# Nanobody design review: a DUF7041 domain-containing protein from Hymenolepis diminuta

Target sequence: MSNESELAVNAVVAPITYPILDPRNPYVWFRQVEKIWRLRVISKQKTMFQHVLSALSIVVAAQVIDIVDKAPEDKFYDTLKRAVISRLFDS

Starting nanobody: QVQLQESGGGLVQPGGSLRLSCAASGSDSSFDLGGWYRQAPGKQREPVAISIPEGLTLYAEPVKGRFTISRDNAQNKVYLQMNSLKPEDTAVYYCWLLQFSSGTRSWGQGTQVTVSS

Modelled complex:
Amino acid sequence: MSNESELAVNAVVAPITYPILDPRNPYVWFRQVEKIWRLRVISKQKTMFQHVLSALSIVVAAQVIDIVDKAPEDKFYDTLKRAVISRLFDS
Amino acid sequence: QVQLQESGGGLVQPGGSLRLSCAASGSDSSFDLGGWYRQAPGKQREPVAISIPEGLTLYAEPVKGRFTISRDNAQNKVYLQMNSLKPEDTAVYYCWLLQFSSGTRSWGQGTQVTVSS
């Protein structure tokens, strides 16, 4: 890497790696993820929504999208969190 | 009002490839999420792939490694590259797009994909 690349490496924000969601304990998973976001100063509902959606199986994600597409944009994460917890407890 | 046009379906032999395209048109035809469902005869519709902003993607297990979803935000298009096709991939494929700001989800009419020797 060039000297400019070495100087820039310290400024690069590392990608977030989320824990695997255990369907038997989704509340613990959300607590862990919310702690990561607090430390990374991530608070936008849209950003949090997109990250959680990408961590779901496609079947669960598709079901959640059917539920949240009528929600206000400033409530997307809150609505998604409720839907995921409800879906996993029902199964 | 957003309208979706699918294309690229057809008949192909096992092991072949097809590229599906989904074009959005109409006023304010940008989108945040895009995806594909498929429905085989006599079966329920199932999700195949979802494109999420910032390059995030989800795939159904039977298609992982063989199908690739992509998007062109400037042209409001979503693509599904289907490689190593199998007879069980035979279905009508439906695209959909969703805008977060309006909560509006649009569906295409479907395109037939037939994989047969």

The site was a largely helical surface of the target, combining nonpolar residues (Phe49, Leu53, Ile58, Ile65, Phe76) with polar and charged ones (Lys46, Gln50, Ser54, Asp66, Asp69, Glu73). The starting nanobody met it with all three CDRs and framework Pro47. Residues are numbered sequentially along each chain, not by an antibody scheme.

All structures and changes in binding were computed, and none was checked by experiment. Each candidate was built on the best design so far, the current lead, and compared with it.

## 1. L33W

The CDR1 replacement L33W was expected to reduce affinity. Leu33 had rested against target Leu53 and Ile65, and tryptophan kept both while reaching Phe49. However, binder Phe100 lost target Phe49 and Gln50, and binder Arg105 lost its salt bridge to Asp66. The bulky indole probably displaced its CDR3 neighbours, outweighing a new contact between binder Leu98 and target Val68.

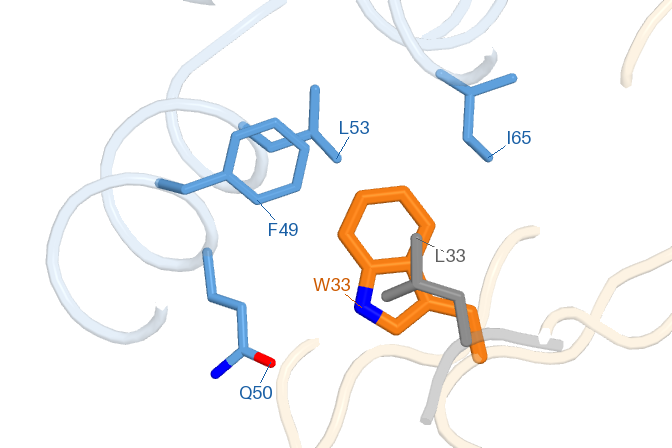
L33W beside target Phe49, Gln50, Leu53 and Ile65, with the old side chain gray, the new one orange and target residues blue. The close-ups each come from a single predicted structure, whose polar contacts are dashed; the text follows the consensus of the predictions, so the two can differ.

## 2. F100M

F100M, in CDR3, left predicted affinity essentially unchanged. Phenylalanine had lain against target Lys46, Phe49, Gln50, Glu73 and Phe76. Methionine gave up Gln50 and Glu73 but kept the rest, suggesting that a long, flexible nonpolar chain could cover the core of this patch. The starting design remained the current lead.

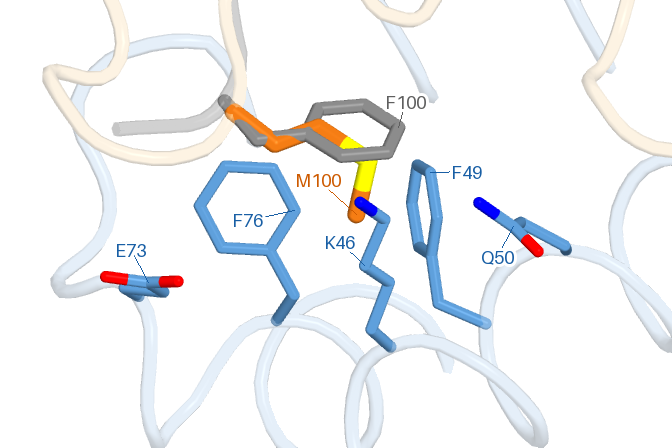
F100M with target Lys46, Phe49, Gln50, Glu73 and Phe76.

## 3. D32P, L98I, F100I, G103E

Combining D32P, L98I, F100I and G103E gave a far poorer predicted binder, with no reliable bound arrangement. The isoleucines put branching next to the backbone where binder Leu98 and Phe100 had touched the target. Glutamate added negative charge near target Asp69, and proline restricted CDR1. Any of these could have contributed.

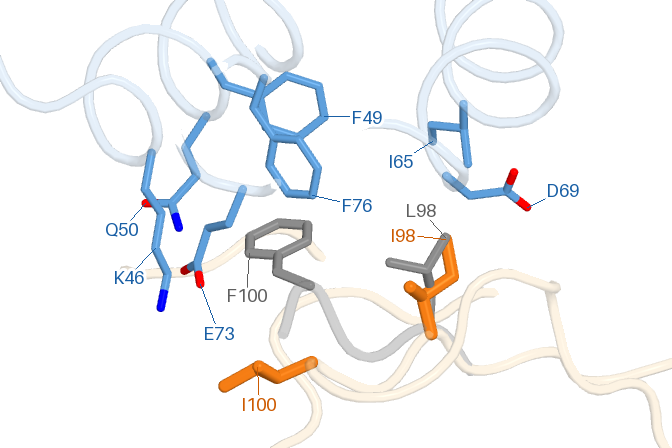
F100I and L98I laid onto the earlier design's pose, near target Phe49, Ile65, Asp69 and Phe76.

## 4. G103R

G103R was predicted to stabilize the complex. Glycine in CDR3 had only grazed target Asp69, whereas arginine lay along Val68 and Asp69 and hydrogen-bonded to the backbone of Ala71. Its length and hydrogen-bond donors appeared to suit this acidic end of the site. Binder Leu56 also picked up target His51. This candidate became the current lead.

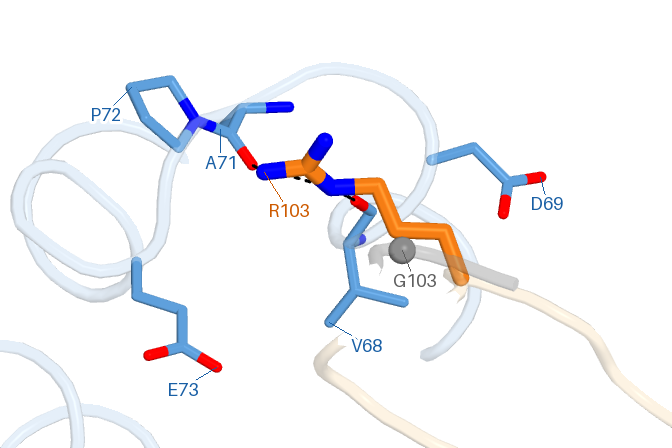
G103R with target Val68, Asp69, Ala71, Pro72 and Glu73.

## 5. I50L, I52M, P53F

The CDR2 replacements I50L, I52M and P53F together were predicted to destabilize the complex. Leu50 added target Ile65 to the Ile58 contact, and Phe53 made a backbone hydrogen bond to target Gln50. Against that, Met52 lost Gln50, and binder Leu33 came away from target Leu53. Larger or reshaped side chains may have disturbed an already close fit.

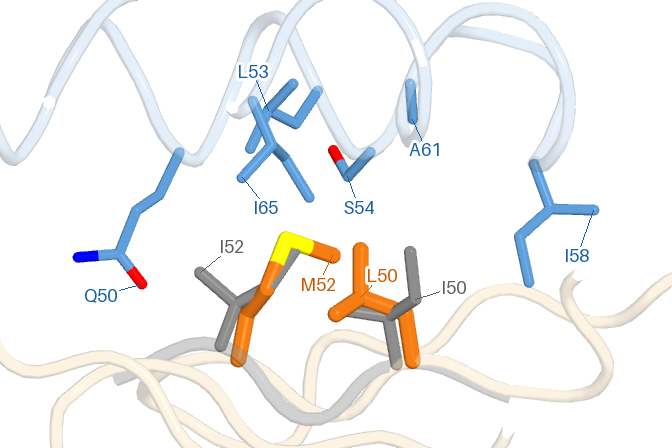
I52M and I50L among target Gln50, Leu53, Ser54, Ile58 and Ile65.

## 6. E54Q, W96F, F100Y

With E54Q, W96F and F100Y, predicted binding stayed about level, and the current lead was kept. Binder Glu54 had scarcely reached target Gln50, and glutamine made no lasting contact. Phe96 still met target Ile65. Tyr100 preserved the ring's packing and added a hydrogen bond to Gln50, so the aromatic swaps seemed tolerated without a net gain.

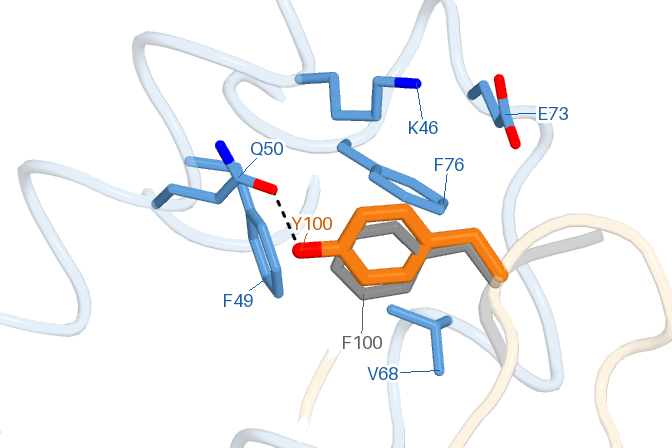
F100Y with target Lys46, Phe49, Gln50, Val68 and Phe76.

## 7. I50E, I52V, F100L

I50E, I52V and F100L were expected to reduce affinity sharply, and no dependable binding geometry emerged. Glutamate put a charge where binder Ile50 had met nonpolar target Ile58, a plausible desolvation penalty. Valine and leucine also shrank side chains that had covered target Leu53 and Phe49, respectively. The effects could not be separated.

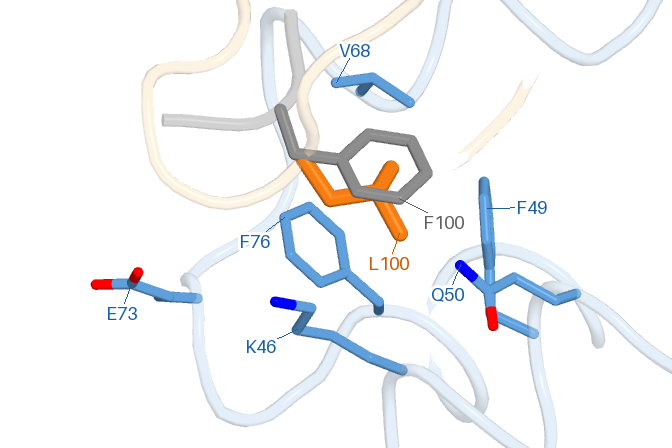
F100L near target Lys46, Phe49, Val68 and Phe76.

## 8. I50L, S101I, R105L

The candidate carrying I50L, S101I and R105L was a much poorer predicted binder. Leu50 shifted from target Ile58 to Ile65, Ile101 found no stable partner, and Leu105 could not make arginine's salt bridge to target Asp66. Binder Leu56 also lost target His51. A new salt bridge from binder Asp32 to target Lys46 apparently did not compensate.

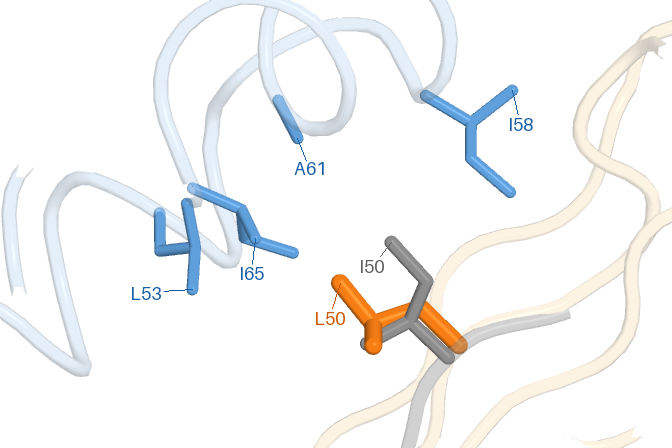
I50L with target Leu53, Ile58, Ala61 and Ile65.

## 9. L33K, F100Y, R105W

Together, L33K, F100Y and R105W were predicted to destabilize the complex severely, leaving its arrangement uncertain. Tyr100 had been tolerated in candidate 6, which pointed to the other replacements. Lysine brought charge to the position facing target Leu53 and Ile65, while tryptophan removed the partner of target Asp66.

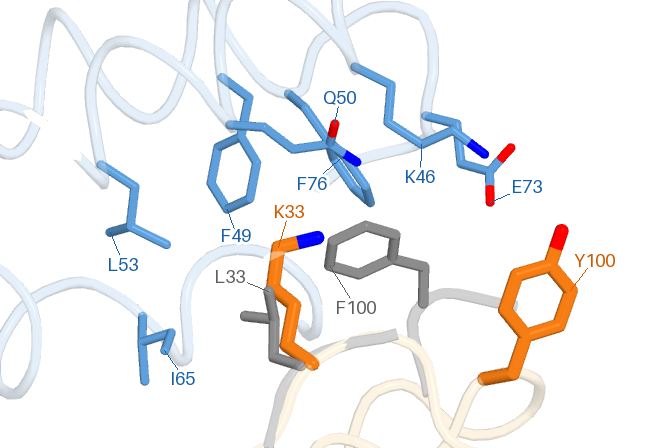
L33K and F100Y laid onto the earlier design's pose, near target Phe49, Leu53, Ile65 and Phe76.

## 10. P53Q, E54P, W96V, F100Y

A drop in affinity was expected from P53Q, E54P, W96V and F100Y. Tyr100 again hydrogen-bonded to target Gln50, but Gln53 only brushed that residue and Pro54 made no steady contact. Val96 lost target Ile65, probably being too short. Although binder Leu98 reached Ile65 instead, binder Leu33 lost target Leu53 and Arg103 lost its bond to Ala71, suggesting a wider shift.

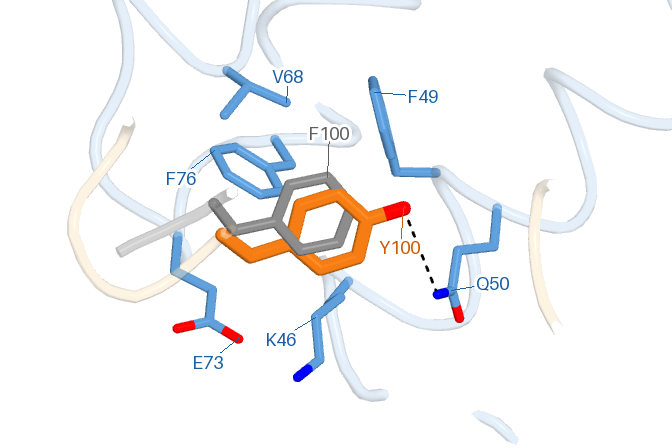
F100Y against target Lys46, Phe49, Gln50, Val68 and Phe76.

## 11. G55D, L56S, S102R

G55D, L56S and S102R made a better predicted binder. Leu56 had leaned on target Gln50, His51 and Ser54, and serine traded that packing for a hydrogen bond to Ser54. Binder Arg105 also gained target Ile65. Neither Asp55 nor Arg102 held a steady contact, so the contacts could not say whether they helped. All three were carried forward in the current lead.

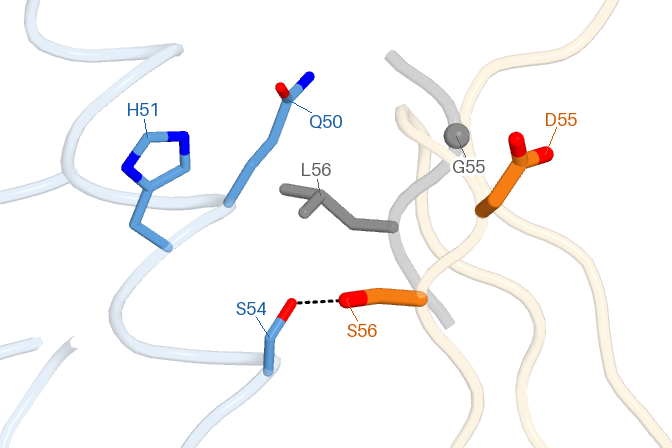
L56S and G55D near target Gln50, His51 and Ser54.

## 12. P53T

P53T made little difference to predicted affinity. Threonine sat against target Gln50 as proline had. Backbone hydrogen bonds appeared from binder Ile52 to Gln50 and from binder Ser101 to target Glu73, but brought no clear benefit. The current lead kept its proline.

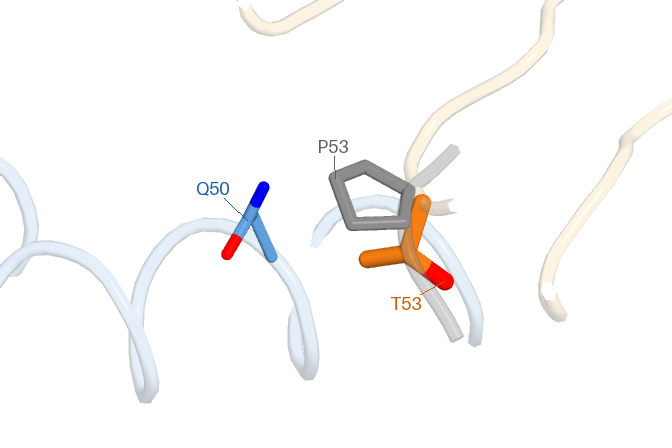
P53T beside target Gln50.

## 13. S56T, Y59D, R103K, R105S

The set S56T, Y59D, R103K and R105S was expected to reduce affinity. Thr56 touched target Ser54 without the hydrogen bond, and position 59 stayed marginal. Lys103 retained the charge but lost the bond to target Ala71 and most of the packing, hinting that arginine's shape mattered. Ser105 gave up target Ile65 and the Asp66 salt bridge.

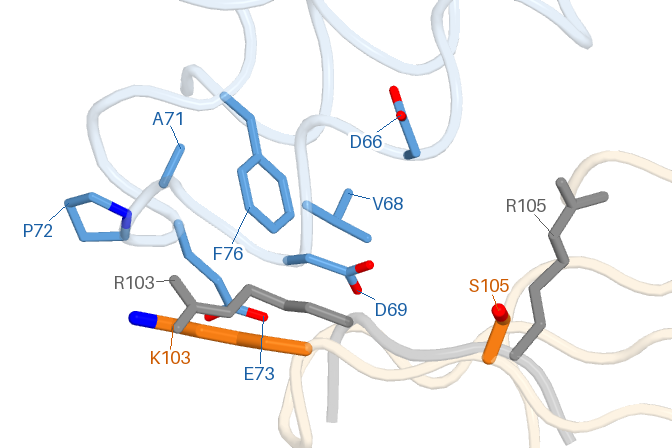
R103K and R105S near target Asp66, Val68, Asp69, Ala71 and Phe76.

## 14. I50T, Y59L, F100T

Introducing I50T, Y59L and F100T produced a far poorer predicted binder. Thr50 hardly reached target Ile58, and Thr100 merely skimmed Lys46, abandoning Phe49, Gln50 and Phe76. Leu59 remained peripheral. Small polar side chains probably left both nonpolar patches poorly covered. Binder Ser56 also lost its hydrogen bond, and the Asp32 salt bridge to target Lys46 reappeared without rescuing the candidate.

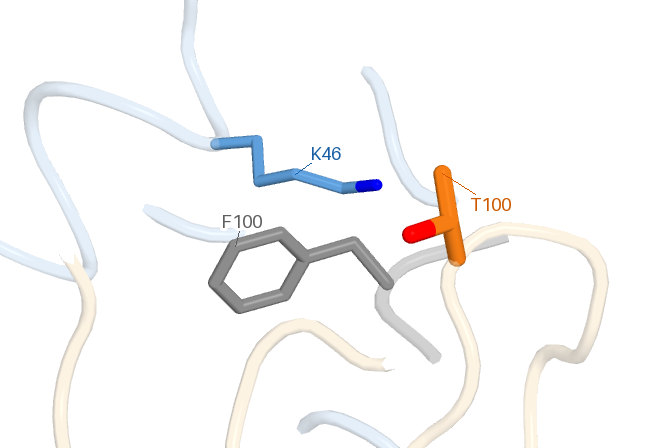
F100T near target Lys46, with the old binder laid onto the new pose.

## 15. P53T, S56Y, S101R, T104R

P53T, S56Y, S101R and T104R were expected to enhance affinity. Tyr56 exchanged serine's hydrogen bond for packing against target Pro15, His51 and Ser54 and a bond to the Ile16 backbone, extending the interface onto a target loop. Thr53 stayed on target Gln50, Arg101 bonded through its backbone to Glu73, and Arg104 just brushed Val68. Binder Arg103 gained a bond to the target Asp69 backbone, and binder Leu33 reached Gln50. Since P53T alone had been neutral, the other replacements likely mattered more. This became the current lead.

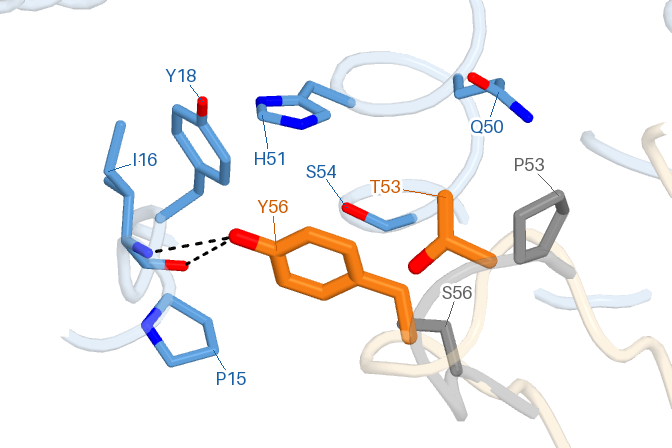
S56Y and P53T with target Pro15, Ile16, Gln50, His51 and Ser54.

## 16. D32G

The CDR1 replacement D32G was predicted to destabilize the complex. Both aspartate and glycine made only glancing contact with target Gln50, so direct contacts did not explain the result. Binder Ile50 gained target Ile65, but Leu33 lost Gln50 and Arg103 lost its bond to the Asp69 backbone. Glycine may have loosened the loop.

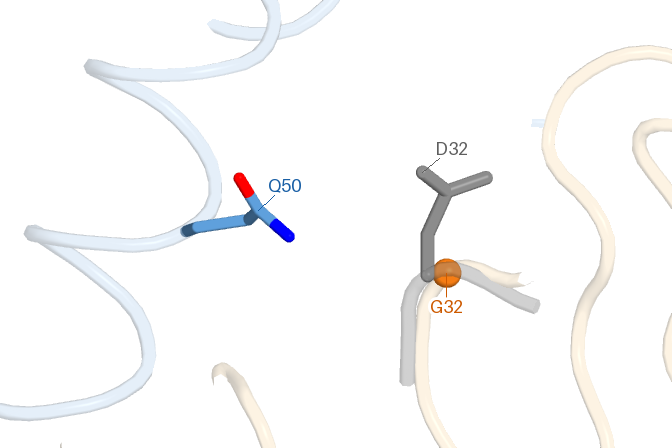
D32G near target Gln50.

## 17. Y56R

Y56R yielded a poorer predicted binder. Arginine retained only target Ser54, losing Pro15, His51 and the hydrogen bond to the Ile16 backbone. This single replacement supported a role for Tyr56, whose rigid ring and terminal hydroxyl seemed to fit the loop better than a flexible, charged chain.

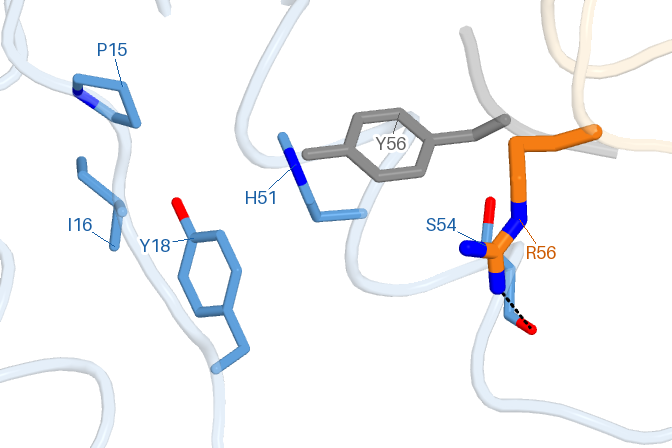
Y56R with target Pro15, Ile16, Tyr18, His51 and Ser54.

## The final design

Candidate 15 was the best overall, a far better predicted binder than the starting nanobody, with a confidently modelled interface. It carried P53T, G55D, L56Y, S101R, S102R, G103R and T104R.

Final sequence: QVQLQESGGGLVQPGGSLRLSCAASGSDSSFDLGGWYRQAPGKQREPVAISITEDYTLYAEPVKGRFTISRDNAQNKVYLQMNSLKPEDTAVYYCWLLQFRRRRRSWGQGTQVTVSS

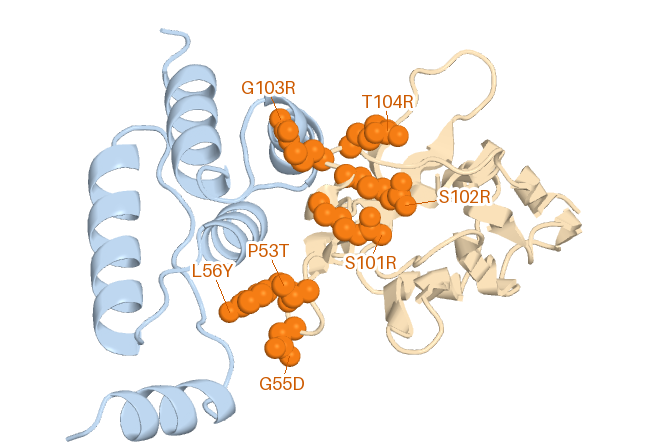
The whole final complex, with the target pale blue, the binder pale orange and side chains that differ from the start as orange spheres.

## What the predictions favor

At the centre, the predictions favored nonpolar side chains of the original size: binder Leu33 and Trp96 on target Ile65, Ile50 on Ile58, and Ile52 on Leu53, supported by binder Pro47 and Leu58. Binder position 100 suited a large side chain over target Phe49 and Phe76, with phenylalanine, methionine and tyrosine all workable.

At the acidic end, they favored binder Arg103, bonding to the target backbone at Val68, Asp69 and Ala71, and Arg105, paired with target Asp66. At the other edge, binder Tyr56 linked target His51 and Ser54 to the Pro15 and Ile16 loop. The arginines at 101, 102 and 104 were never tested alone.

Single replacements argued against tryptophan at binder position 33, glycine at 32 and arginine at 56. Combined replacements argued, less directly, against charge at 33 or 50, small or branched aliphatic residues at 96 or 100, and removal of Arg103 or Arg105. Added hydrogen bonds did not reliably improve predicted affinity, so the predictions favored extending the edges while preserving the central packing.